# A nanobody interface on a DUF3426 domain-containing protein

The target is a DUF3426 domain-containing protein from Nitrosopumilus sp., possibly a single domain of it. The binding site lies mainly on strands, with adjoining loops, and mixes acidic, neutral polar and hydrophobic side chains.

Target sequence: MDKSALSYSTGDLELSQTNLIQDQGKYKHLIGIVHNIGNNTANQIIVSANFLDEDKRSLGNFSKQTELRALNPNEITPFDILIFDKKNNEVIKDYDVDIKYNVTNYKDKKLDIVANDSRLDMTGFFFISGKIKNIEKGAYSNNTNVISILYDKDNGLVGVWKAQTEPYNIPPLTTASFTIPITDKTQSFRISSYELLTESNNFSELK

Starting nanobody: QVQLQESGGGLVQAGGSLRLSCAASGRPFVFYYGGWYRQAPGKEREFVAAIRNDGSTRYADSVKGRFTISRDNAKNTVYLQMNSLKPEDTAVYYCASGFQGYWGQGTQVTVSS

Co-folded model of the target and the binder:
């Protein structure tokens, strides 16, 4: 049963979209997008999902921090909660979501994706490649990742994938490359569009 | 580098209408998530409206039924249709994208009695 139309909101944050998907290994994932429609910047954002059977009995509670650690007003971040127990896949009928977060100061993000392109290769893998610039004059962007949100032709959520930049620590005012390999064929053939987000330790400070 | 530019602000009498536009320029850009925020003098910036990748919308309670957000992906543009304007709608209006760090410079809306 697909529950992707169900909304959840708390304070500044709202679930804009969720999808319960199955990967090529037959594990289920709850993937989704958190949207900041409030006035405050959020950090330490944890999404928890309680999975329910037909009798509303809990089949387990699973939590994940969102892929972006700081979320300014209007920004979005994906999450991907893996459900480790295949035995319950067919009995999941519903889920409840909870979001917890802290308010923090606005986080000015000094990473700019300056080019990207994509291809589906002969093995059935989908690749997103591009260039990212650290536009900060005085500091490295350390531990830099590019995160993709993958959509099908109907703007349904397909998957969430990420990769480290090369170099992983980007000097001031320099450009790094990235390649995100989407190697799950239950996803790669369905991708019609994608959105790219950036993350690093320096510009998304965690406490 | 993407730049966002608001237009369509101005002076209007209470009860009037304005249509704000926010156009993206620079490299190719698609508004999967678009938003409008506003800031009145002496007040904190506040949420006005958002549109999402699936076309769904959200509004602040103070503007529901009066304001409509929309987008045109072919033009890389997000709009805010503002009807039944009130003096308390007077503010600088900012557009934003779901991409990190992309905000416009703002457009002034002034609603006189």
């Amino acid at each position: 049963m697909d529950k992707s139309a169900l909304s959840y909101s708390t304070g500044d944050l709202e679930l804009s979209q969720t999808n319960l998907i199955q990967d090529q290994g037959k594990y289920k994932h709850l993937i989704g997008i958190v949207h900041n429609i409030g006035n405050n910047t959020a950090n330490q954002i944890i999404v928890s999902a309680n999975f329910l059977d037909e009798d509303k009995r809990s089949l387990g509670n699973f939590s994940k921090q969102t892929e972006l650690r700081a979320l300014n007003p209007n920004e979005i971040t994906p999450f991907d909660i893996l459900i480790f127990d295949k035995k319950n896949n067919e009995v999941i009928k519903d889920y409840d979501v909870d979001i917890k977060y802290n308010v923090t100061n606005y986080k000015d993000k000094k990473l700019d994706i300056v080019a990207n392109d994509s291809r589906l290769d002969m093995t059935g893998f989908f690749f997103i490649s591009g260039k990212i610039k650290n536009i900060e004059k005085g500091a490295y962007s350390n531990n830099t990742n590019v995160i993709s949100i993958l959509y099908d032709k109907d703007n349904g959520l397909v998957g969430v994938w990420k990769a480290q930049t090369e170099p992983y620590n980007i000097p001031p005012l320099t450009t790094a490359s990235f390649t995100i390999p989407i190697t799950d064929k239950t996803q790669s053939f369905r991708i019609s569009s994608y959105e790219l987000l950036t993350e690093s330790n320096n510009f998304s400070e965690l406490k | 580098q993407v730049q966002l530019q608001e237009s369509g602000g101005g002076l209007v009498q209470a009860g009037g209408s304005l249509r704000l536009s926010c156009a993206a320029s620079g490299r190719p850009f698609v508004f999967y998530y678009g938003g409008w925020y506003r800031q009145a003098p002496g007040k904190e910036r506040e949420f006005v409206a958002a549109i999402r990748n699936d076309g769904s919308t959200r509004y602040a309670d103070s503007v529901k039924g009066r304001f409509t957000i929309s987008r045109d992906n072919a033009k890389n543009t997000v709009y805010l249709q503002m009807n039944s304007l009130k003096p308390e709608d007077t503010a600088v209006y900012y557009c934003a994208s779901g991409f990190q760090g992309y905000w416009g410079q703002g457009t002034q809306v002034t609603v006189s009695s």

All structures and outcomes here come from computation, not from measured affinities. Numbering is sequential along each chain and follows no antibody scheme. Each design makes two edits to the current lead, initially the starting nanobody, so their individual effects can only be inferred.

## CDR3 and CDR1 at the target's strands

Design 1 changes arginine 27 to tyrosine and serine 97 to asparagine, which may render the binder far less potent than the current lead. In the lead, binder Arg27 only grazes target Ile113, while the backbone of binder Ser97 hydrogen-bonds to target Asn74. The variant has no reliable pose. Asparagine retains the same backbone groups, so any harm at position 97 is probably indirect.

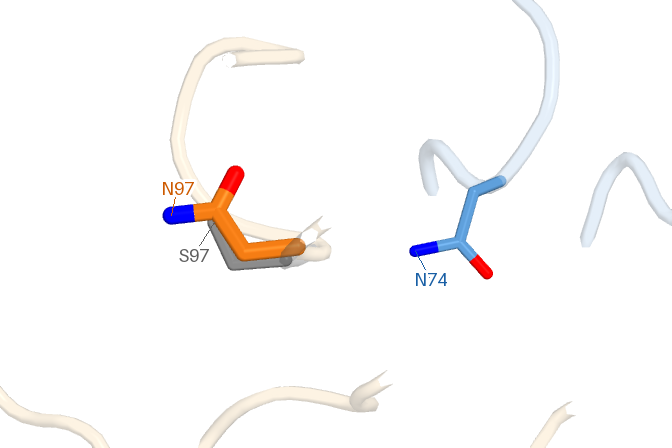
Serine 97 to asparagine near target Asn74, overlaid on the earlier pose, with the old side chain gray, the new one orange and target residues blue. Each close-up shows one of several predicted models, with close polar atoms joined by dashes; the text follows the consensus of the predictions, so the two can differ.

Design 2 changes serine 97 to aspartate and tyrosine 102 to arginine, and its predicted result is a major setback. Binder Asp97 makes only marginal contact with target Asn74, losing the backbone hydrogen bond. Binder Tyr102 hydrogen-bonds to target Asp112 in the lead, but arginine finds no steady partner despite its complementary charge.

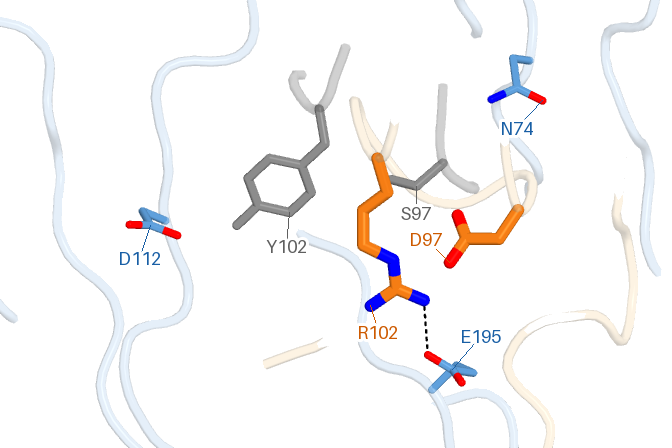
Serine 97 to aspartate and tyrosine 102 to arginine, with target Asn74, Asp112 and Glu195.

Design 3 changes tyrosine 33 to lysine and phenylalanine 99 to glutamine. Versus the current lead, it is predicted to bind far worse, and its placement is uncertain. In the lead, binder Phe99 rests against target Glu195, while binder Tyr33 hydrogen-bonds to target Ser16 and lies against Ser16, Ile33, His35 and Ile76. A flexible, charged lysine is probably a poor substitute for a ring on that partly hydrophobic patch.

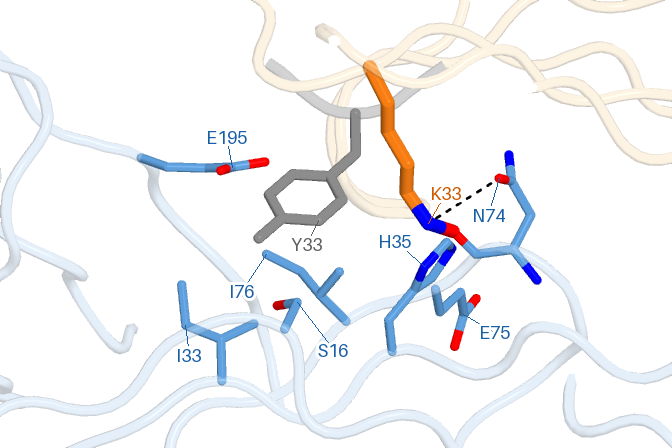
Tyrosine 33 to lysine, with target Ser16, Ile33, His35 and Ile76.

Design 4 changes glycine 98 to arginine and tyrosine 102 to arginine, with greatly weakened binding as the computed consequence. No dependable pose emerges. The lead's Gly98 skims target Asn74, Glu75 and Ile76, where a long side chain may not fit. The tyrosine that bonds to target Asp112 is also removed.

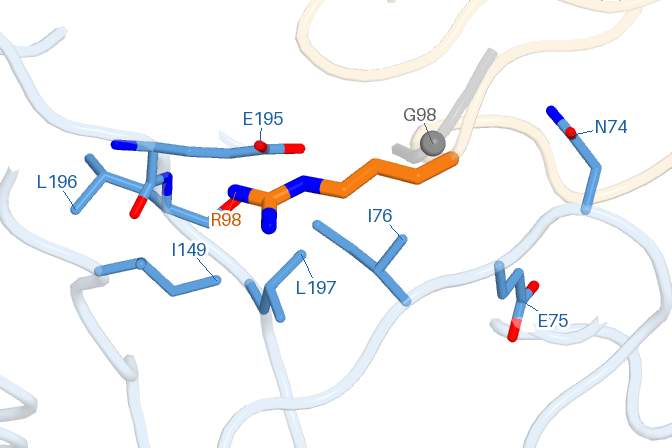
Glycine 98 to arginine, overlaid on the earlier pose beside target Asn74, Glu75 and Ile76.

Design 5 changes tyrosine 32 to tryptophan and phenylalanine 99 to arginine, which may render the binder more potent than the current lead. Binder Trp32 keeps the tyrosine's contact with target Glu195, extends to Ser193 and adds a hydrogen bond to the backbone of Tyr194. The larger ring and its NH group plausibly suit this surface. Binder Arg99 lies against target Glu195 as phenylalanine does, with no salt bridge evident. Both edits carry forward in the new lead.

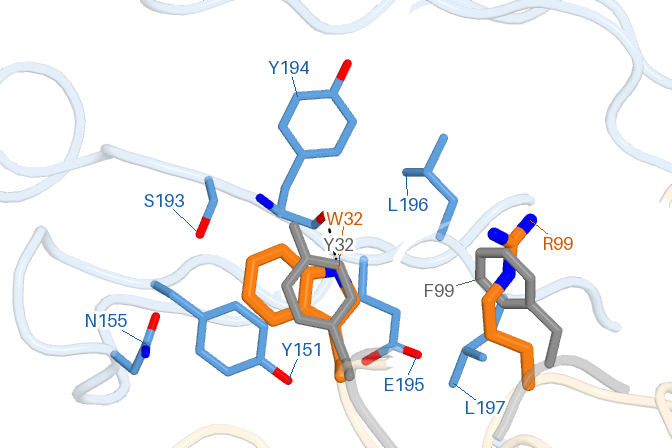
Tyrosine 32 to tryptophan and phenylalanine 99 to arginine, with target Ser193, Tyr194 and Glu195.

## The CDR2 arginines and the backbone contacts of CDR3

Design 6 changes arginine 58 to asparagine and glycine 98 to alanine, and it amounts to a large predicted setback. The variant cannot be placed with confidence. In the current lead, binder Arg58 forms a salt bridge with target Glu14 and touches Ile37, and a short, neutral asparagine cannot supply that charge pairing. The lead's Gly98 shares a backbone-to-backbone hydrogen bond with target Ile76, a close approach that even a methyl group might disturb.

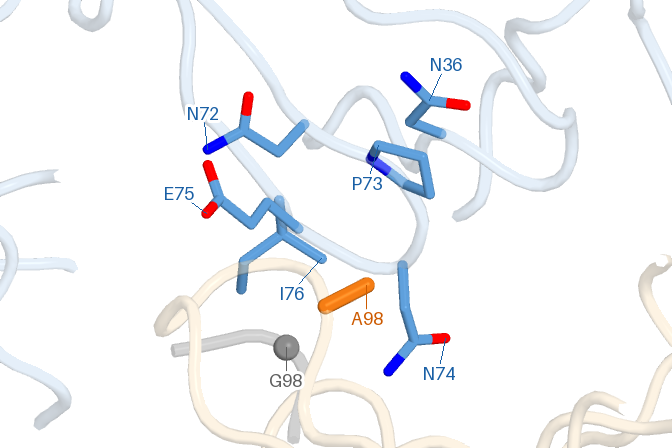
Glycine 98 to alanine, overlaid on the earlier pose near target Asn74, Glu75 and Ile76.

Design 7 changes alanine 96 to histidine and serine 97 to alanine. Against the current lead, it is expected to bind much worse, and it yields no trustworthy pose. Both original residues hydrogen-bond to target Asn74 through their backbones, and binder Ala96 also nestles against it. Histidine may crowd this spot, or the serine hydroxyl may help shape the loop.

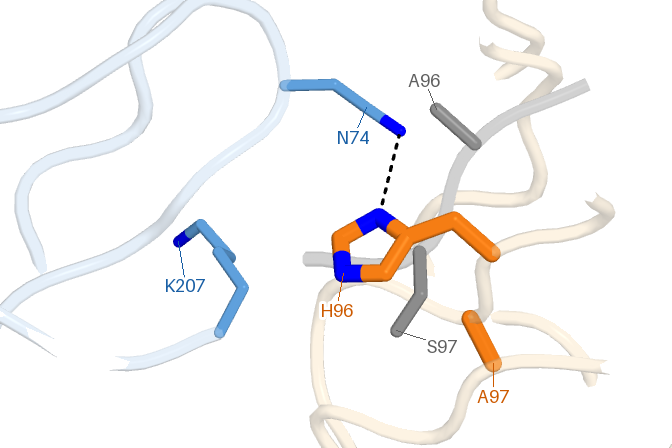
Alanine 96 to histidine and serine 97 to alanine, with target Asn74 and Lys207.

Design 8 changes arginine 52 to histidine and serine 97 to arginine, and the modelled consequence is much weaker binding. Its pose is unresolved. The lead's Arg52 makes a salt bridge to target Glu14, a hydrogen bond to His35 and a contact with Ser16. Histidine is shorter and mostly uncharged, so it is unlikely to serve all three. The other edit adds bulk where the binder backbone meets target Asn74.

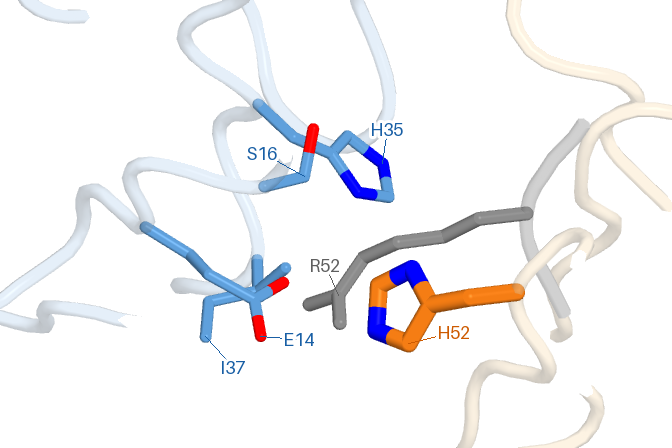
Arginine 52 to histidine, with target Glu14, Ser16 and His35.

Design 9 changes tyrosine 33 to serine and arginine 52 to proline, which may leave the binder far less potent than the current lead. No convincing pose is found. Both original side chains engage target Ser16 and His35. Serine keeps a hydroxyl but lacks tyrosine's reach and ring, while proline offers no charge for target Glu14 and constrains the backbone.

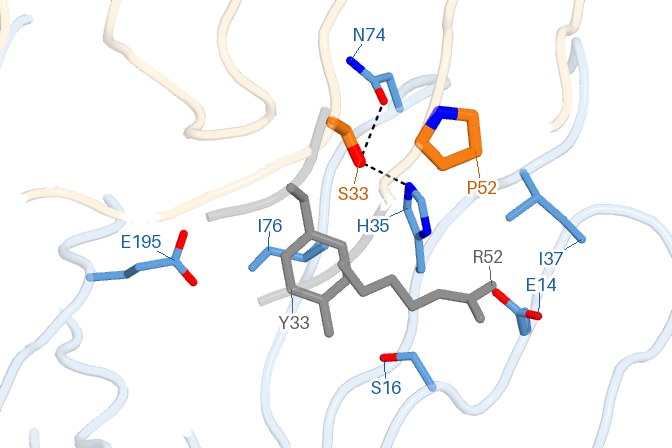
Tyrosine 33 to serine and arginine 52 to proline, with target Glu14, Ser16, His35 and Ile76.

Design 10 changes arginine 27 to glutamine and arginine 58 to aspartate, and the prediction is a severe setback. The binder's position is uncertain. In the current lead, Arg27 forms a salt bridge with target Asp112, hydrogen-bonds to the Ile113 backbone and touches Val114. Glutamine removes that charge, while aspartate at binder position 58 probably turns attraction to target Glu14 into repulsion.

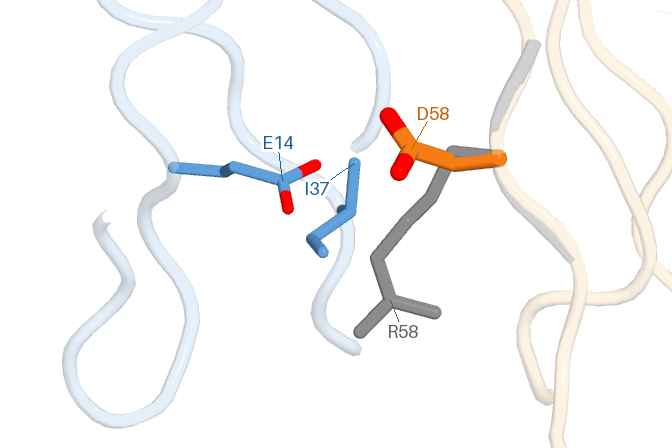
Arginine 58 to aspartate, overlaid on the earlier pose with target Glu14 and Ile37.

Design 11 changes arginine 58 to lysine and serine 97 to alanine. Compared with the current lead, it binds far worse in the model and lacks a reliable pose. Lysine preserves the charge that pairs with target Glu14, though not arginine's flat, multi-donor tip. That geometry may matter, but the alanine edit beside target Asn74, shared with design 7, could equally account for the loss.

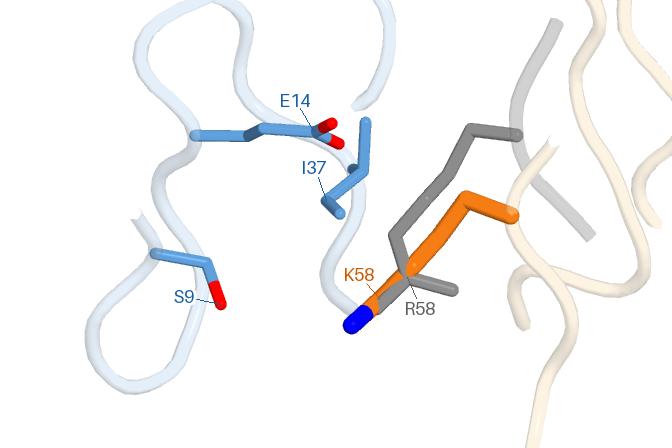
Arginine 58 to lysine, with target Ser9, Glu14 and Ile37.

## The three loops along the surface from Glu14 to Glu195

Design 12 changes tyrosine 33 to arginine and glycine 98 to leucine, with sharply weakened binding as the expected consequence. The complex has no dependable geometry. Both original residues contact target Ile76, the tyrosine by packing and the glycine through its backbone. Arginine brings charge in place of a ring, and leucine may obstruct the approach of the two backbones.

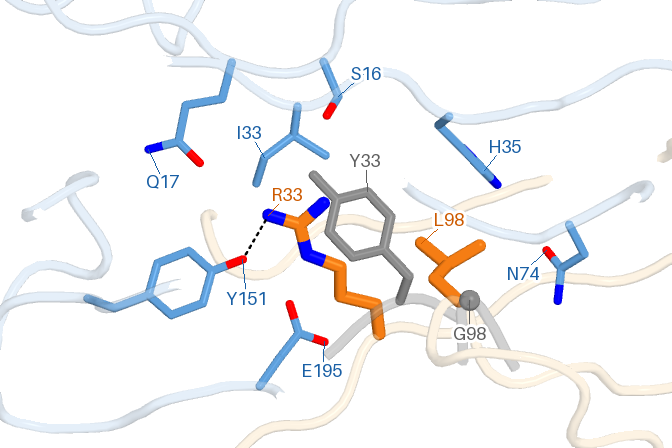
Tyrosine 33 to arginine and glycine 98 to leucine, with target Ser16, Ile33, His35 and Asn74.

Design 13 changes arginine 27 to asparagine and arginine 99 to serine, which may make the binder more potent than the current lead. Binder Ser99 hydrogen-bonds to target Glu195, where arginine only packs, suggesting that a short donor fits well. Binder Asn27 has no persistent contact, giving up the interactions with target Asp112, Ile113 and Val114. Binder Gln100 gains contact with target Ile113 and loses Leu68, Glu75 and Lys109. With so many losses, the contacts do not fully explain the gain. Both edits carry forward in the new lead.

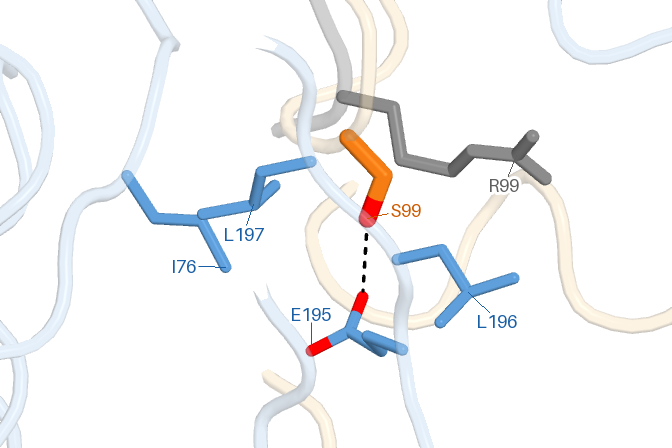
Arginine 99 to serine, with target Ile76, Glu195, Leu196 and Leu197.

Design 14 changes arginine 52 to lysine and tyrosine 102 to serine, and the computed result is a major setback. The variant has no credible pose. Lysine keeps the positive charge but may not bridge target Glu14 and His35 as arginine does. Serine's hydroxyl probably falls short of target Asp112, which the lead's tyrosine reaches.

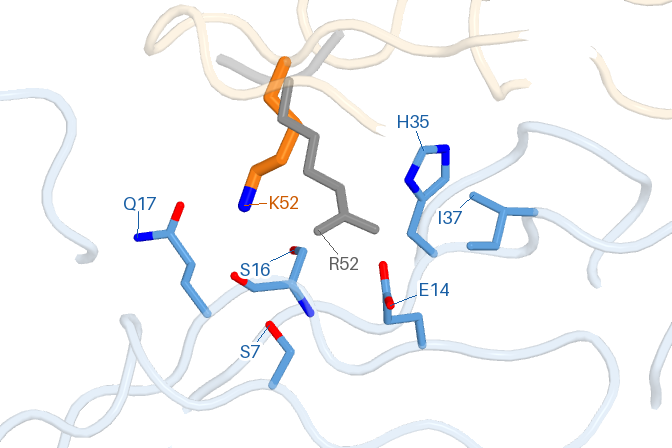
Arginine 52 to lysine, overlaid on the earlier pose with target Glu14, Ser16 and His35.

Design 15 changes arginine 52 to glycine and glycine 98 to aspartate. Relative to the current lead, it is predicted to bind much worse, with no well-defined placement. Glycine removes the side chain that pairs with target Glu14. Aspartate adds bulk at the backbone bond to target Ile76, and negative charge near Glu75 and Glu195.

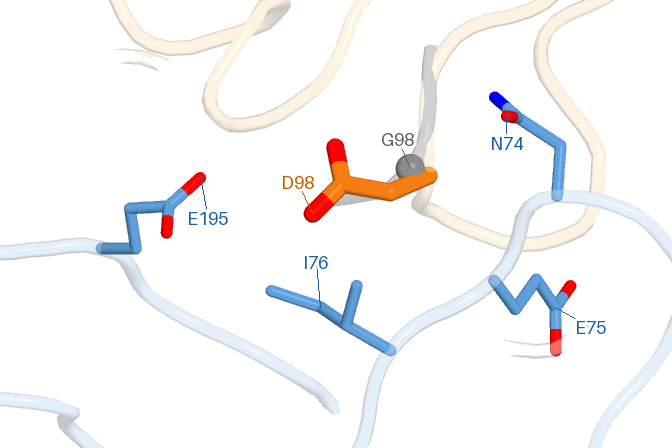
Glycine 98 to aspartate, overlaid on the earlier pose with target Glu75, Ile76 and Glu195.

## The interface as a whole

Design 13 is the best overall, with better predicted binding than the start and a moderately confident interface. It differs from the starting nanobody at Asn27, Trp32 and Ser99.

Final nanobody: QVQLQESGGGLVQAGGSLRLSCAASGNPFVFWYGGWYRQAPGKEREFVAAIRNDGSTRYADSVKGRFTISRDNAKNTVYLQMNSLKPEDTAVYYCASGSQGYWGQGTQVTVSS

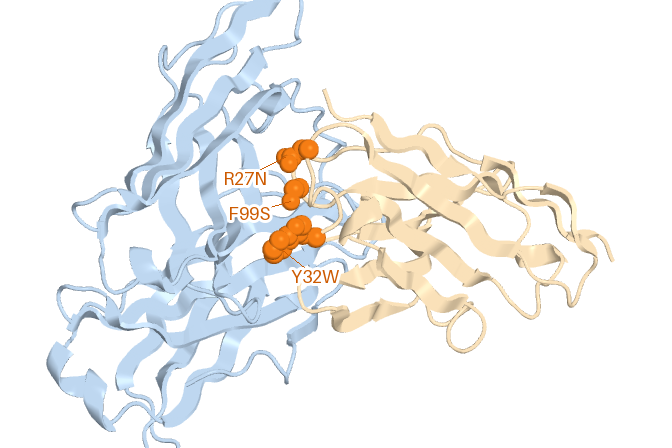
The final complex, with the target pale blue, the binder pale orange and side chains that differ from the start as orange spheres.

The predictions favor arginines at binder positions 52 and 58 to pair with target Glu14, and tyrosine at 33 to cover the target patch of Ser16, Ile33, His35 and Ile76. They favor small residues at binder positions 96 to 98, namely alanine, serine and glycine, where the backbone runs along target Asn74 and Ile76. Around target Glu195, the preferred combination is a broad tryptophan at 32 and a short hydrogen-bond donor at 99. Binder Tyr102 supplies a hydrogen bond to target Asp112, while the salt bridge from position 27 appears dispensable. Framework residues Tyr37, Phe47 and Trp103, never edited, add contacts around target Ile37 to Asn39, Pro73 and Asn74.

Because every edit comes paired with another, the cautions are inferences. The predictions argue against adding bulk at binder positions 96 to 98, replacing Ser97 even with alanine, removing the tyrosines at 33 and 102, or assuming that lysine can stand in for either CDR2 arginine.